# Side-chain replacements in a nanobody modelled against TusC

The nanobody covered a mostly helical surface of tRNA 5-methylaminomethyl-2-thiouridine synthase TusC from Planctobacterium marinum, where acidic side chains bordered a patch of aliphatic and aromatic ones.

Target sequence: MNKNLALLLTQSPFANSAGQDALDMAMVLGTFEIPSALFFLSDAVYQLQTVNVAKTGIKDFTKSFAALPFYDIEEIYVSELDLERRDIDASGLPDFVTPLAPLALADKLAEYKQVVRF

Starting nanobody: QVQLVESGGGSVQAGGSLRLSCAASGTLSSVRVLGWFRQAPGKEREGVAALSRSGRVLYYADSVKGRFTVSLDNAKNTVYLQMNSLKPEDTALYYCAAIALVNLGGRPLGKIVYWGQGTQVTVSA

Co-folded model of the target and the binder:
Amino acid sequence: MNKNLALLLTQSPFANSAGQDALDMAMVLGTFEIPSALFFLSDAVYQLQTVNVAKTGIKDFTKSFAALPFYDIEEIYVSELDLERRDIDASGLPDFVTPLAPLALADKLAEYKQVVRF
Amino acid sequence: QVQLVESGGGSVQAGGSLRLSCAASGTLSSVRVLGWFRQAPGKEREGVAALSRSGRVLYYADSVKGRFTVSLDNAKNTVYLQMNSLKPEDTALYYCAAIALVNLGGRPLGKIVYWGQGTQVTVSA
């Protein structure tokens, strides 16, 4: 039980810079060796959509999240319920992301001393 | 290569203030975060404060919240640490750090942390 900080991402990649701010904070936490995890909830699940077609218009945020494993942050979760509500297939998500059902998600969040919402 | 040069350290009495500067130069396009670390004698190095390249504050250590302010002058590529209400416990060697993302063909491979030489801050009772 050494979990310190959970980063909750809740907003669409197109709404504001919250996704980039969270990524930068994750980089700091990994570099400062503070045990942390990222949780993608609500509209933030769109930040994990892979850019597969040149005409998507999606900014670099999806490519930037591929760097998370290199920041020594290995706990990266996404809400299965929020994926379902948006008709997003979990099989198309990056390999480093773990989908969690609502009860498992709540249990995982409870392991952390602090929660920071983006 | 990123080069970081700190300045502004010195000796001050408790309750005093100092402002540290760190000029960044070189290939800065991959740098995502600029920040400050410190290491007191006999202790592990600890993070003090960090901000993004846009100047948004990302982190303050609990021990310095409300007393220290980190800021960035993007035109000069210089990060500052304003230290107010200094305590003897703040005595340490303060390092500037730049955290860069490493890519190959757009695929992230890792990170590199560039360090400055450090500047000494000594706070006497």
């Amino acid at each position: 039980m050494n979990k310190n900080l959970a980063l909750l991402l809740t907003q669409s990649p197109f709404a504001n810079s919250a996704g980039q701010d969270a990524l930068d904070m994750a980089m700091v936490l990994g570099t400062f060796e503070i045990p942390s995890a990222l949780f993608f909830l609500s509209d933030a699940v769109y930040q994990l959509q892979t850019v597969n077609v040149a005409k998507t218009g999606i900014k670099d945020f999806t490519k930037s999240f591929a760097a998370l494993p290199f920041y020594d942050i290995e706990e990266i979760y996404v809400s299965e319920l929020d994926l379902e509500r948006r008709d997003i297939d979990a099989s198309g998500l990056p390999d480093f992301v773990t989908p969690l059902a609502p009860l498992a998600l709540a249990d995982k969040l409870a392991e952390y001393k602090q929660v920071v919402r983006f | 290569q990123v080069q970081l040069v700190e300045s502004g350290g010195g000796s001050v009495q408790a309750g005093g203030s100092l402002r540290l500067s760190c000029a960044a130069s070189g290939t800065l396009s991959s740098v995502r975060v600029l920040g400050w670390f410190r290491q007191a004698p006999g202790k592990e190095r600890e993070g003090v404060a960090a901000l993004s390249r846009s100047g948004r504050v990302l982190y303050y250590a609990d021990s310095v919240k409300g007393r220290f302010t980190v800021s960035l002058d993007n035109a000069k590529n210089t990060v500052y640490l304003q230290m107010n209400s200094l305590k003897p416990e703040d005595t340490a060697l303060y390092y500037c750090a730049a955290i860069a993302l490493v890519n190959l063909g757009g695929r992230p491979l890792g990170k590199i942390v560039y360090w400055g030489q450090g500047t000494q801050v000594t706070v006497s009772a």

All structures and effects described here were predicted by computation, and none was measured. Numbering is sequential along each chain and follows no antibody scheme. Each step was compared with the parent sequence, the best design up to that point.

Step 1. R32F+R56Y+L109I+G110M altered all three binder CDRs. R32 had formed a salt bridge with target D24 and rested against M27, R56 had met target D21, and L109 and G110 had grazed target F70. The variant ranked lower and could not be placed reliably on the target. Removing positive charge beside the aspartates may have contributed, but no replacement was isolated.

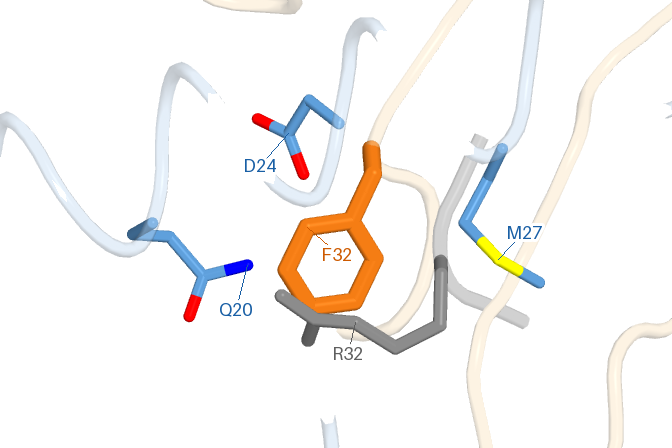
R32F near target Q20, D24 and M27, with the old side chain gray, the new one orange and target residues blue. Throughout, dashed lines are the polar contacts of just the one model drawn; the description keeps to bonds found in a majority of the models.

Step 2. S52R replaced a CDR2 serine that lay in marginal contact with target D24. Predicted affinity fell, and the binding geometry became uncertain. Although its charge complemented D24, arginine may have been too bulky here.

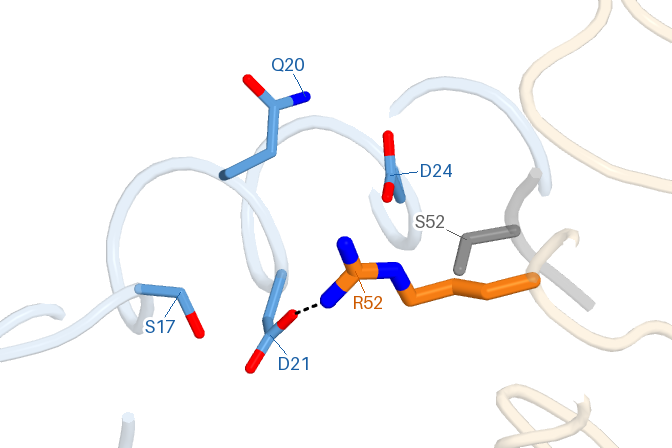
S52R near target S17, Q20, D21 and D24.

Step 3. K111R exchanged a CDR3 lysine that hydrogen-bonded to target T31 and leaned on Y71. The replacement was predicted to be helpful and entered the parent sequence. Arginine kept those contacts, adding a salt bridge with target D72 and hydrogen bonds to the target backbone at G30, F70 and Y71. Its broad guanidinium group probably reached acceptors that the lysine amine could not span.

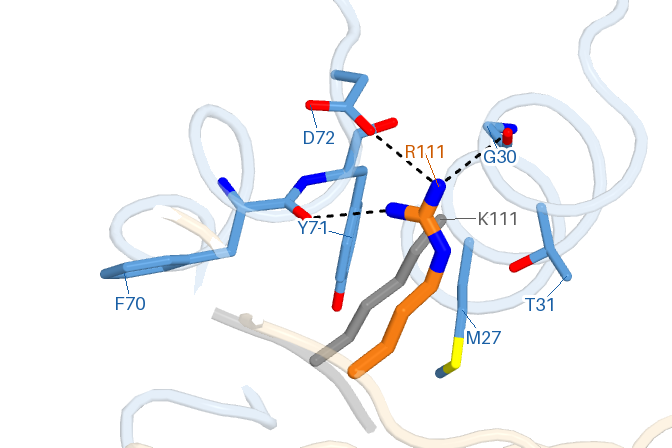
K111R near target G30, T31, F70, Y71 and D72.

Step 4. R111L put leucine in place of the arginine that engaged target T31, Y71, D72 and the nearby backbone. This was predicted to destabilize the complex greatly, and no dependable arrangement emerged. Leucine offers neither charge nor side-chain hydrogen bonds, which likely explained the loss.

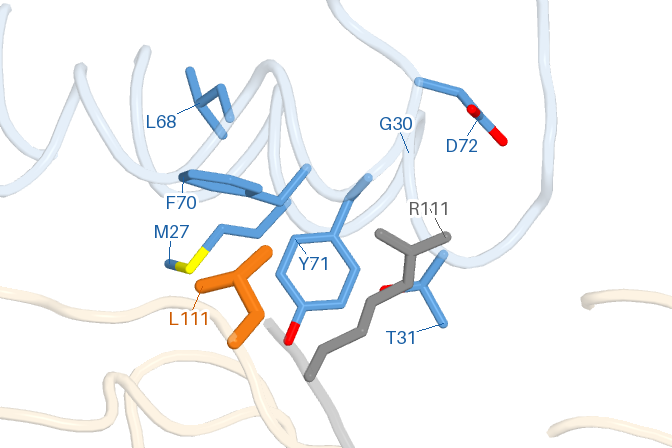
R111L beside target G30, T31, F70, Y71 and D72.

Step 5. R56A+L58M+L101D+R111N changed CDR2 and CDR3 together. In the parent sequence, R56 paired with target D21, L58 covered target D24 and V28, L101 met target M27 and Y71, and R111 held its polar network around target D72. The combination ranked far lower, with no trustworthy model of its contacts. Losing two arginines and adding an aspartate plausibly suited this acidic surface poorly, though the individual effects were inseparable.

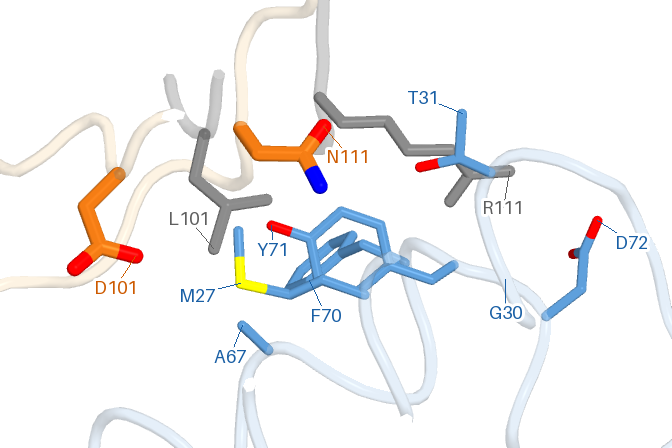
R111N and L101D near target M27, T31, Y71 and D72.

Step 6. R32K substituted lysine for the CDR1 arginine that bridged to target D24 and lay against M27. Predicted affinity fell sharply, and the nanobody had no well-defined placement. Positive charge alone was apparently insufficient, suggesting that the reach or shape of arginine mattered.

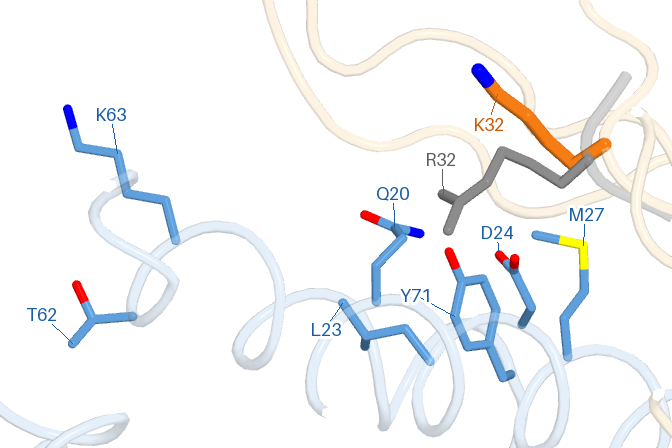
R32K near target Q20, D24, M27 and Y71.

Step 7. R32Y replaced the same arginine, next to target D24 and M27, with tyrosine. It was predicted to be very harmful and left the interface unresolved. A rigid, neutral ring could in principle contact methionine, but it probably could not reproduce the fit or charge pairing of arginine.

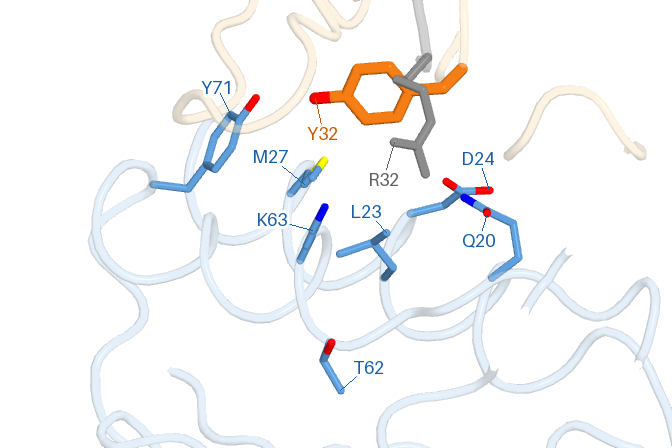
R32Y near target Q20, D24, M27 and Y71.

Step 8. R111A shortened the binder side chain that reached target T31, Y71 and D72 to a methyl group. The design ranked far lower and gave no reliable complex. Because alanine is unlikely to clash, the result pointed to the missing arginine interactions as the cause.

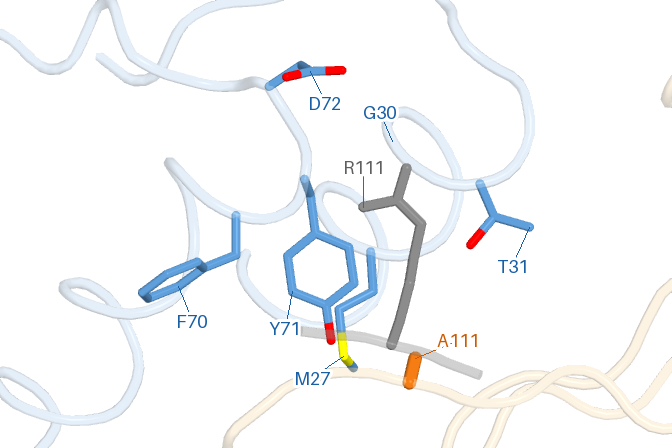
R111A beside target G30, T31, F70, Y71 and D72.

Step 9. G110N added a side chain to a CDR3 glycine that only brushed target F70. The replacement was predicted to destabilize the complex, whose structure became uncertain. So slight a contact did not explain the result, though glycine may have allowed a loop shape that positioned neighbouring R111.

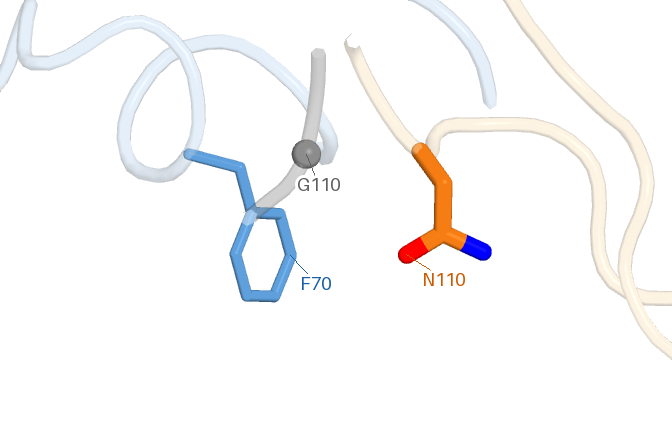
G110N beside target F70.

Step 10. R111V introduced valine where the binder arginine bonded to target T31, D72 and the adjacent backbone. A large fall in predicted affinity followed, without a credible binding geometry. Like leucine and alanine, valine presumably could not make up for the polar bonds.

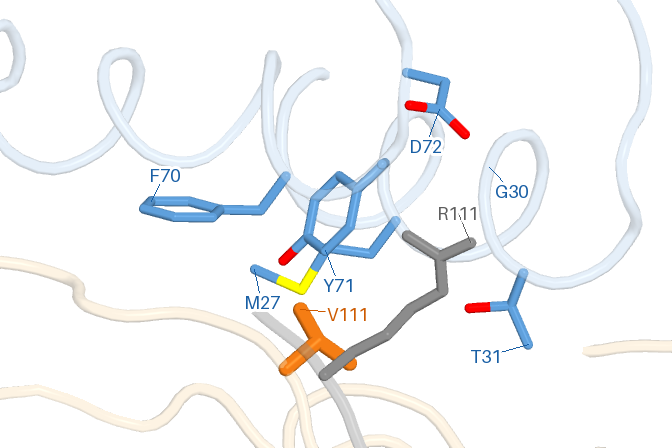
R111V beside target G30, T31, F70, Y71 and D72.

Step 11. S54R+V57I+L58R+N103E changed three CDR2 residues and one in CDR3. Of these, only L58 had made steady contact, with target D24 and V28. The variant ranked higher, and all four replacements passed into the parent sequence. R54 formed salt bridges with target D21 and D24 and touched Q20, while I57 settled against target D21, D24 and M25. Neither R58 nor E103 engaged the target consistently. Elsewhere, binder S52, I99 and L101 gained contacts with target D24, Y71 and A67, respectively. Binder R32 lost its salt bridge, A50 left target V28, and I99 left target M27. The charge pairing of R54 and the added bulk of I57 plausibly outweighed these losses, but neither was introduced alone.

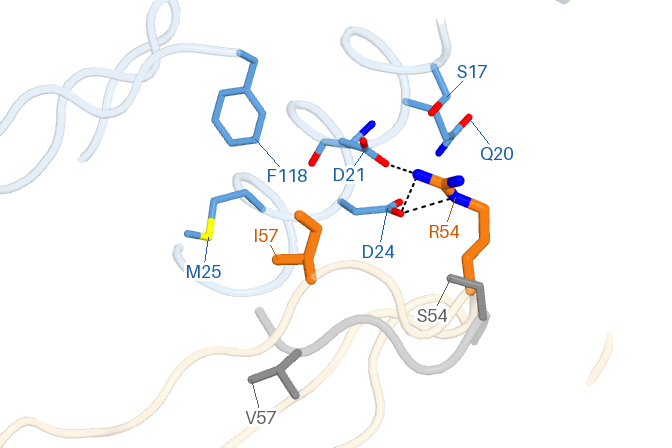
S54R and V57I near target Q20, D21, D24 and M25, with the old binder laid onto the new pose.

Step 12. L51M replaced a CDR2 leucine that scarcely reached target V28. It was predicted to be harmless, ranking about level with the parent sequence, and was not carried forward. Methionine made no lasting target contact, consistent with a position that contributed little directly.

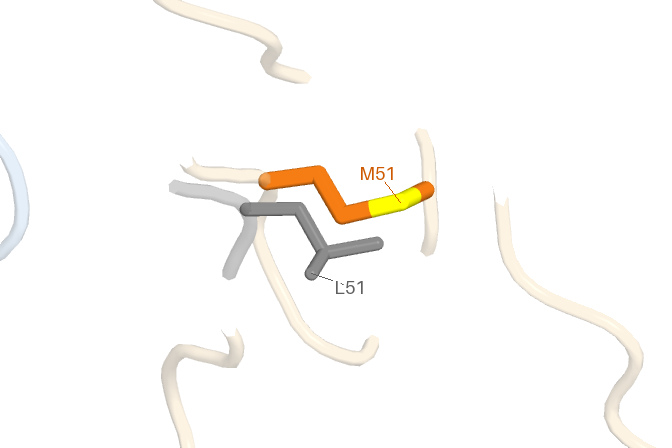
L51M, with no target residue close enough to be drawn.

Step 13. I57P placed proline where the binder isoleucine lay against target D21, D24 and M25. Predicted affinity fell steeply, and the complex could not be modelled with confidence. Proline may have both distorted the CDR2 backbone and removed a well-fitting side chain.

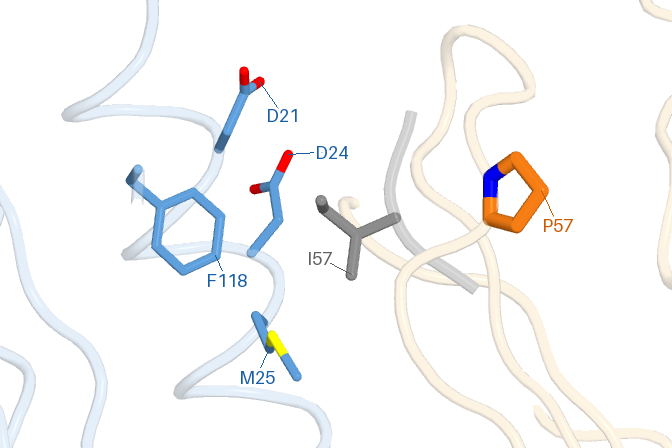
I57P near target D21, D24, M25 and F118.

Step 14. I57L exchanged that isoleucine, in contact with target D21, D24 and M25, for its isomer. The design ranked far lower. Leucine touched the same residues, but binder R56 lost contact with target D21, I99 with target Y71, and R111 lost its hydrogen bond to the target F70 backbone. The different branching may have shifted how the whole nanobody sat.

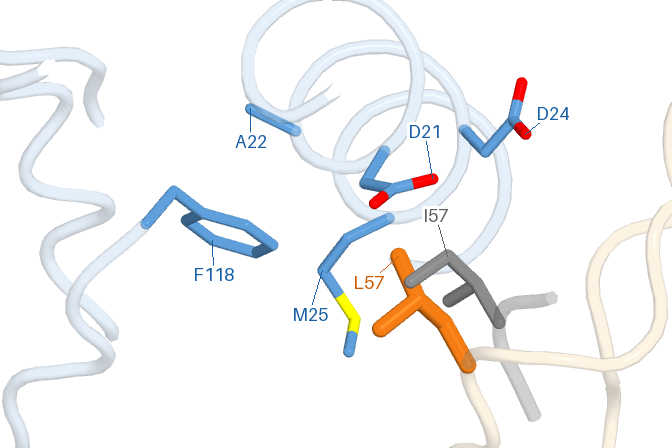
I57L near target D21, A22, D24 and M25.

Step 15. R32A+R54Y+P108I+R111V spanned all three CDRs. R32 had touched target M27, R54 had engaged target Q20, D21 and D24, and P108 had covered target A66, A67 and F70. R111 had bonded to target D72 and the F70 backbone while lying against F70 and Y71. The set was predicted to be harmful. A32 still met M27, but Y54 had no steady partner, I108 lost A66, and V111 kept only nonpolar contact with F70 and Y71. The missing salt bridges were a likely cause, although no single replacement could be blamed.

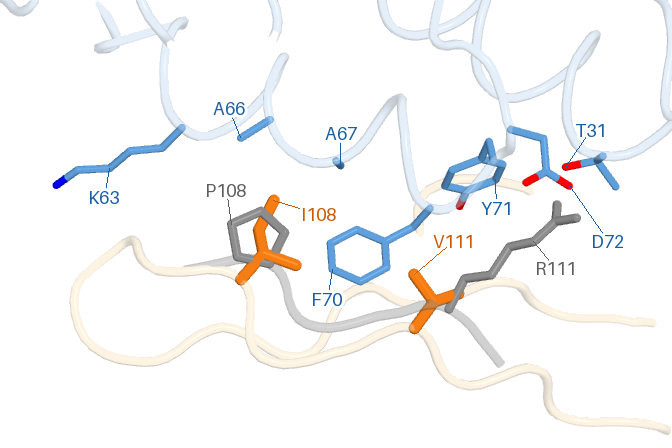
P108I and R111V near target A66, A67, F70, Y71 and D72.

Step 16. R32I replaced the CDR1 arginine, which in this parent sequence contacted only target M27. The variant ranked lower. Isoleucine retained that contact, but binder I99 parted from target Y71 and P108 from target A66, while the hydrogen bond from R111 moved from the target backbone at F70 to G30. Even without its salt bridge, R32 may have helped to position CDR3.

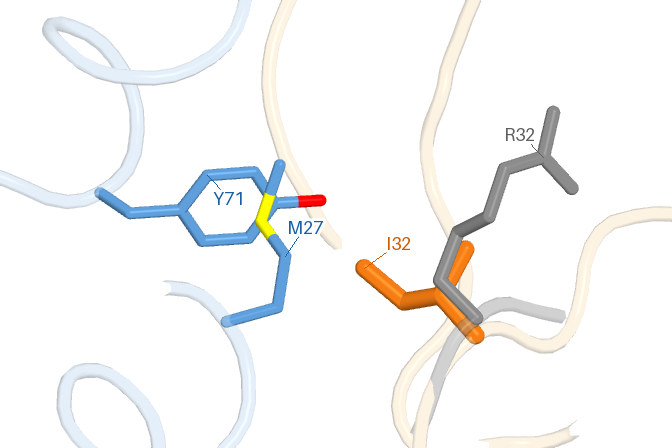
R32I beside target M27 and Y71.

Step 17. L101T put threonine in place of a CDR3 leucine that rested on target A67. It was predicted to stabilize the complex greatly and was retained. T101 hydrogen-bonded to target Y71, and binder P108 gained contact with target K63. A small hydroxyl-bearing side chain probably suited the polar tip of the tyrosine and let the loop settle closer.

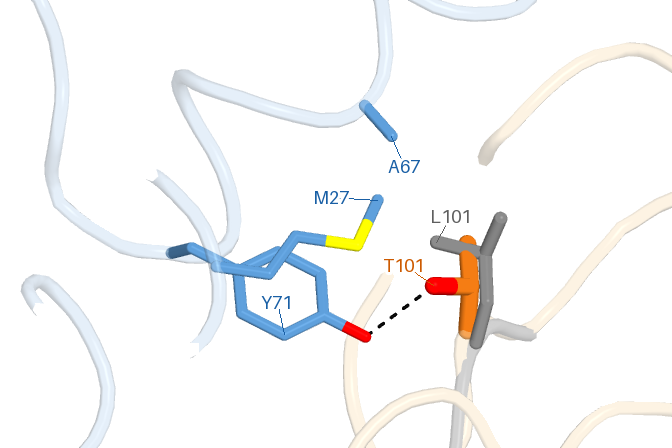
L101T near target M27, A67 and Y71.

The best design overall carried S54R+V57I+L58R+L101T+N103E+K111R. It ranked far higher than the starting nanobody, and its interface was predicted with confidence.

Final nanobody: QVQLVESGGGSVQAGGSLRLSCAASGTLSSVRVLGWFRQAPGKEREGVAALSRRGRIRYYADSVKGRFTVSLDNAKNTVYLQMNSLKPEDTALYYCAAIATVELGGRPLGRIVYWGQGTQVTVSA

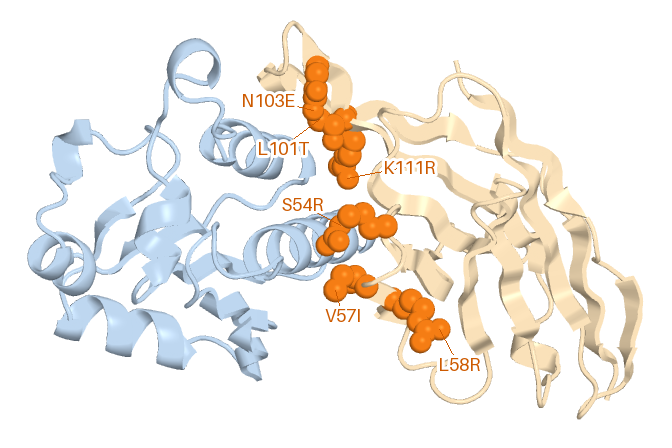
The whole final complex, with the target pale blue, the binder pale orange and side chains that differ from the start as orange spheres.

The predictions favored a binder with arginines facing the acidic borders of the site: R54 and R56 at target D21, R54 also at D24, and R111 at target D72 and the nearby backbone. They also favored isoleucine at binder position 57, arginine at 32, and a small hydrogen-bonding threonine at 101 facing target Y71. Binder V33, F37, A50, Y59 and I99, which were never varied, covered the largely nonpolar patch around target V28, T31 and F32, while P108 lay along the target helix bearing A67. The models disfavored nonpolar replacements at binder position 111, arginine at 52, asparagine in place of G110, proline at 57, and even the conservative exchanges R32K and I57L.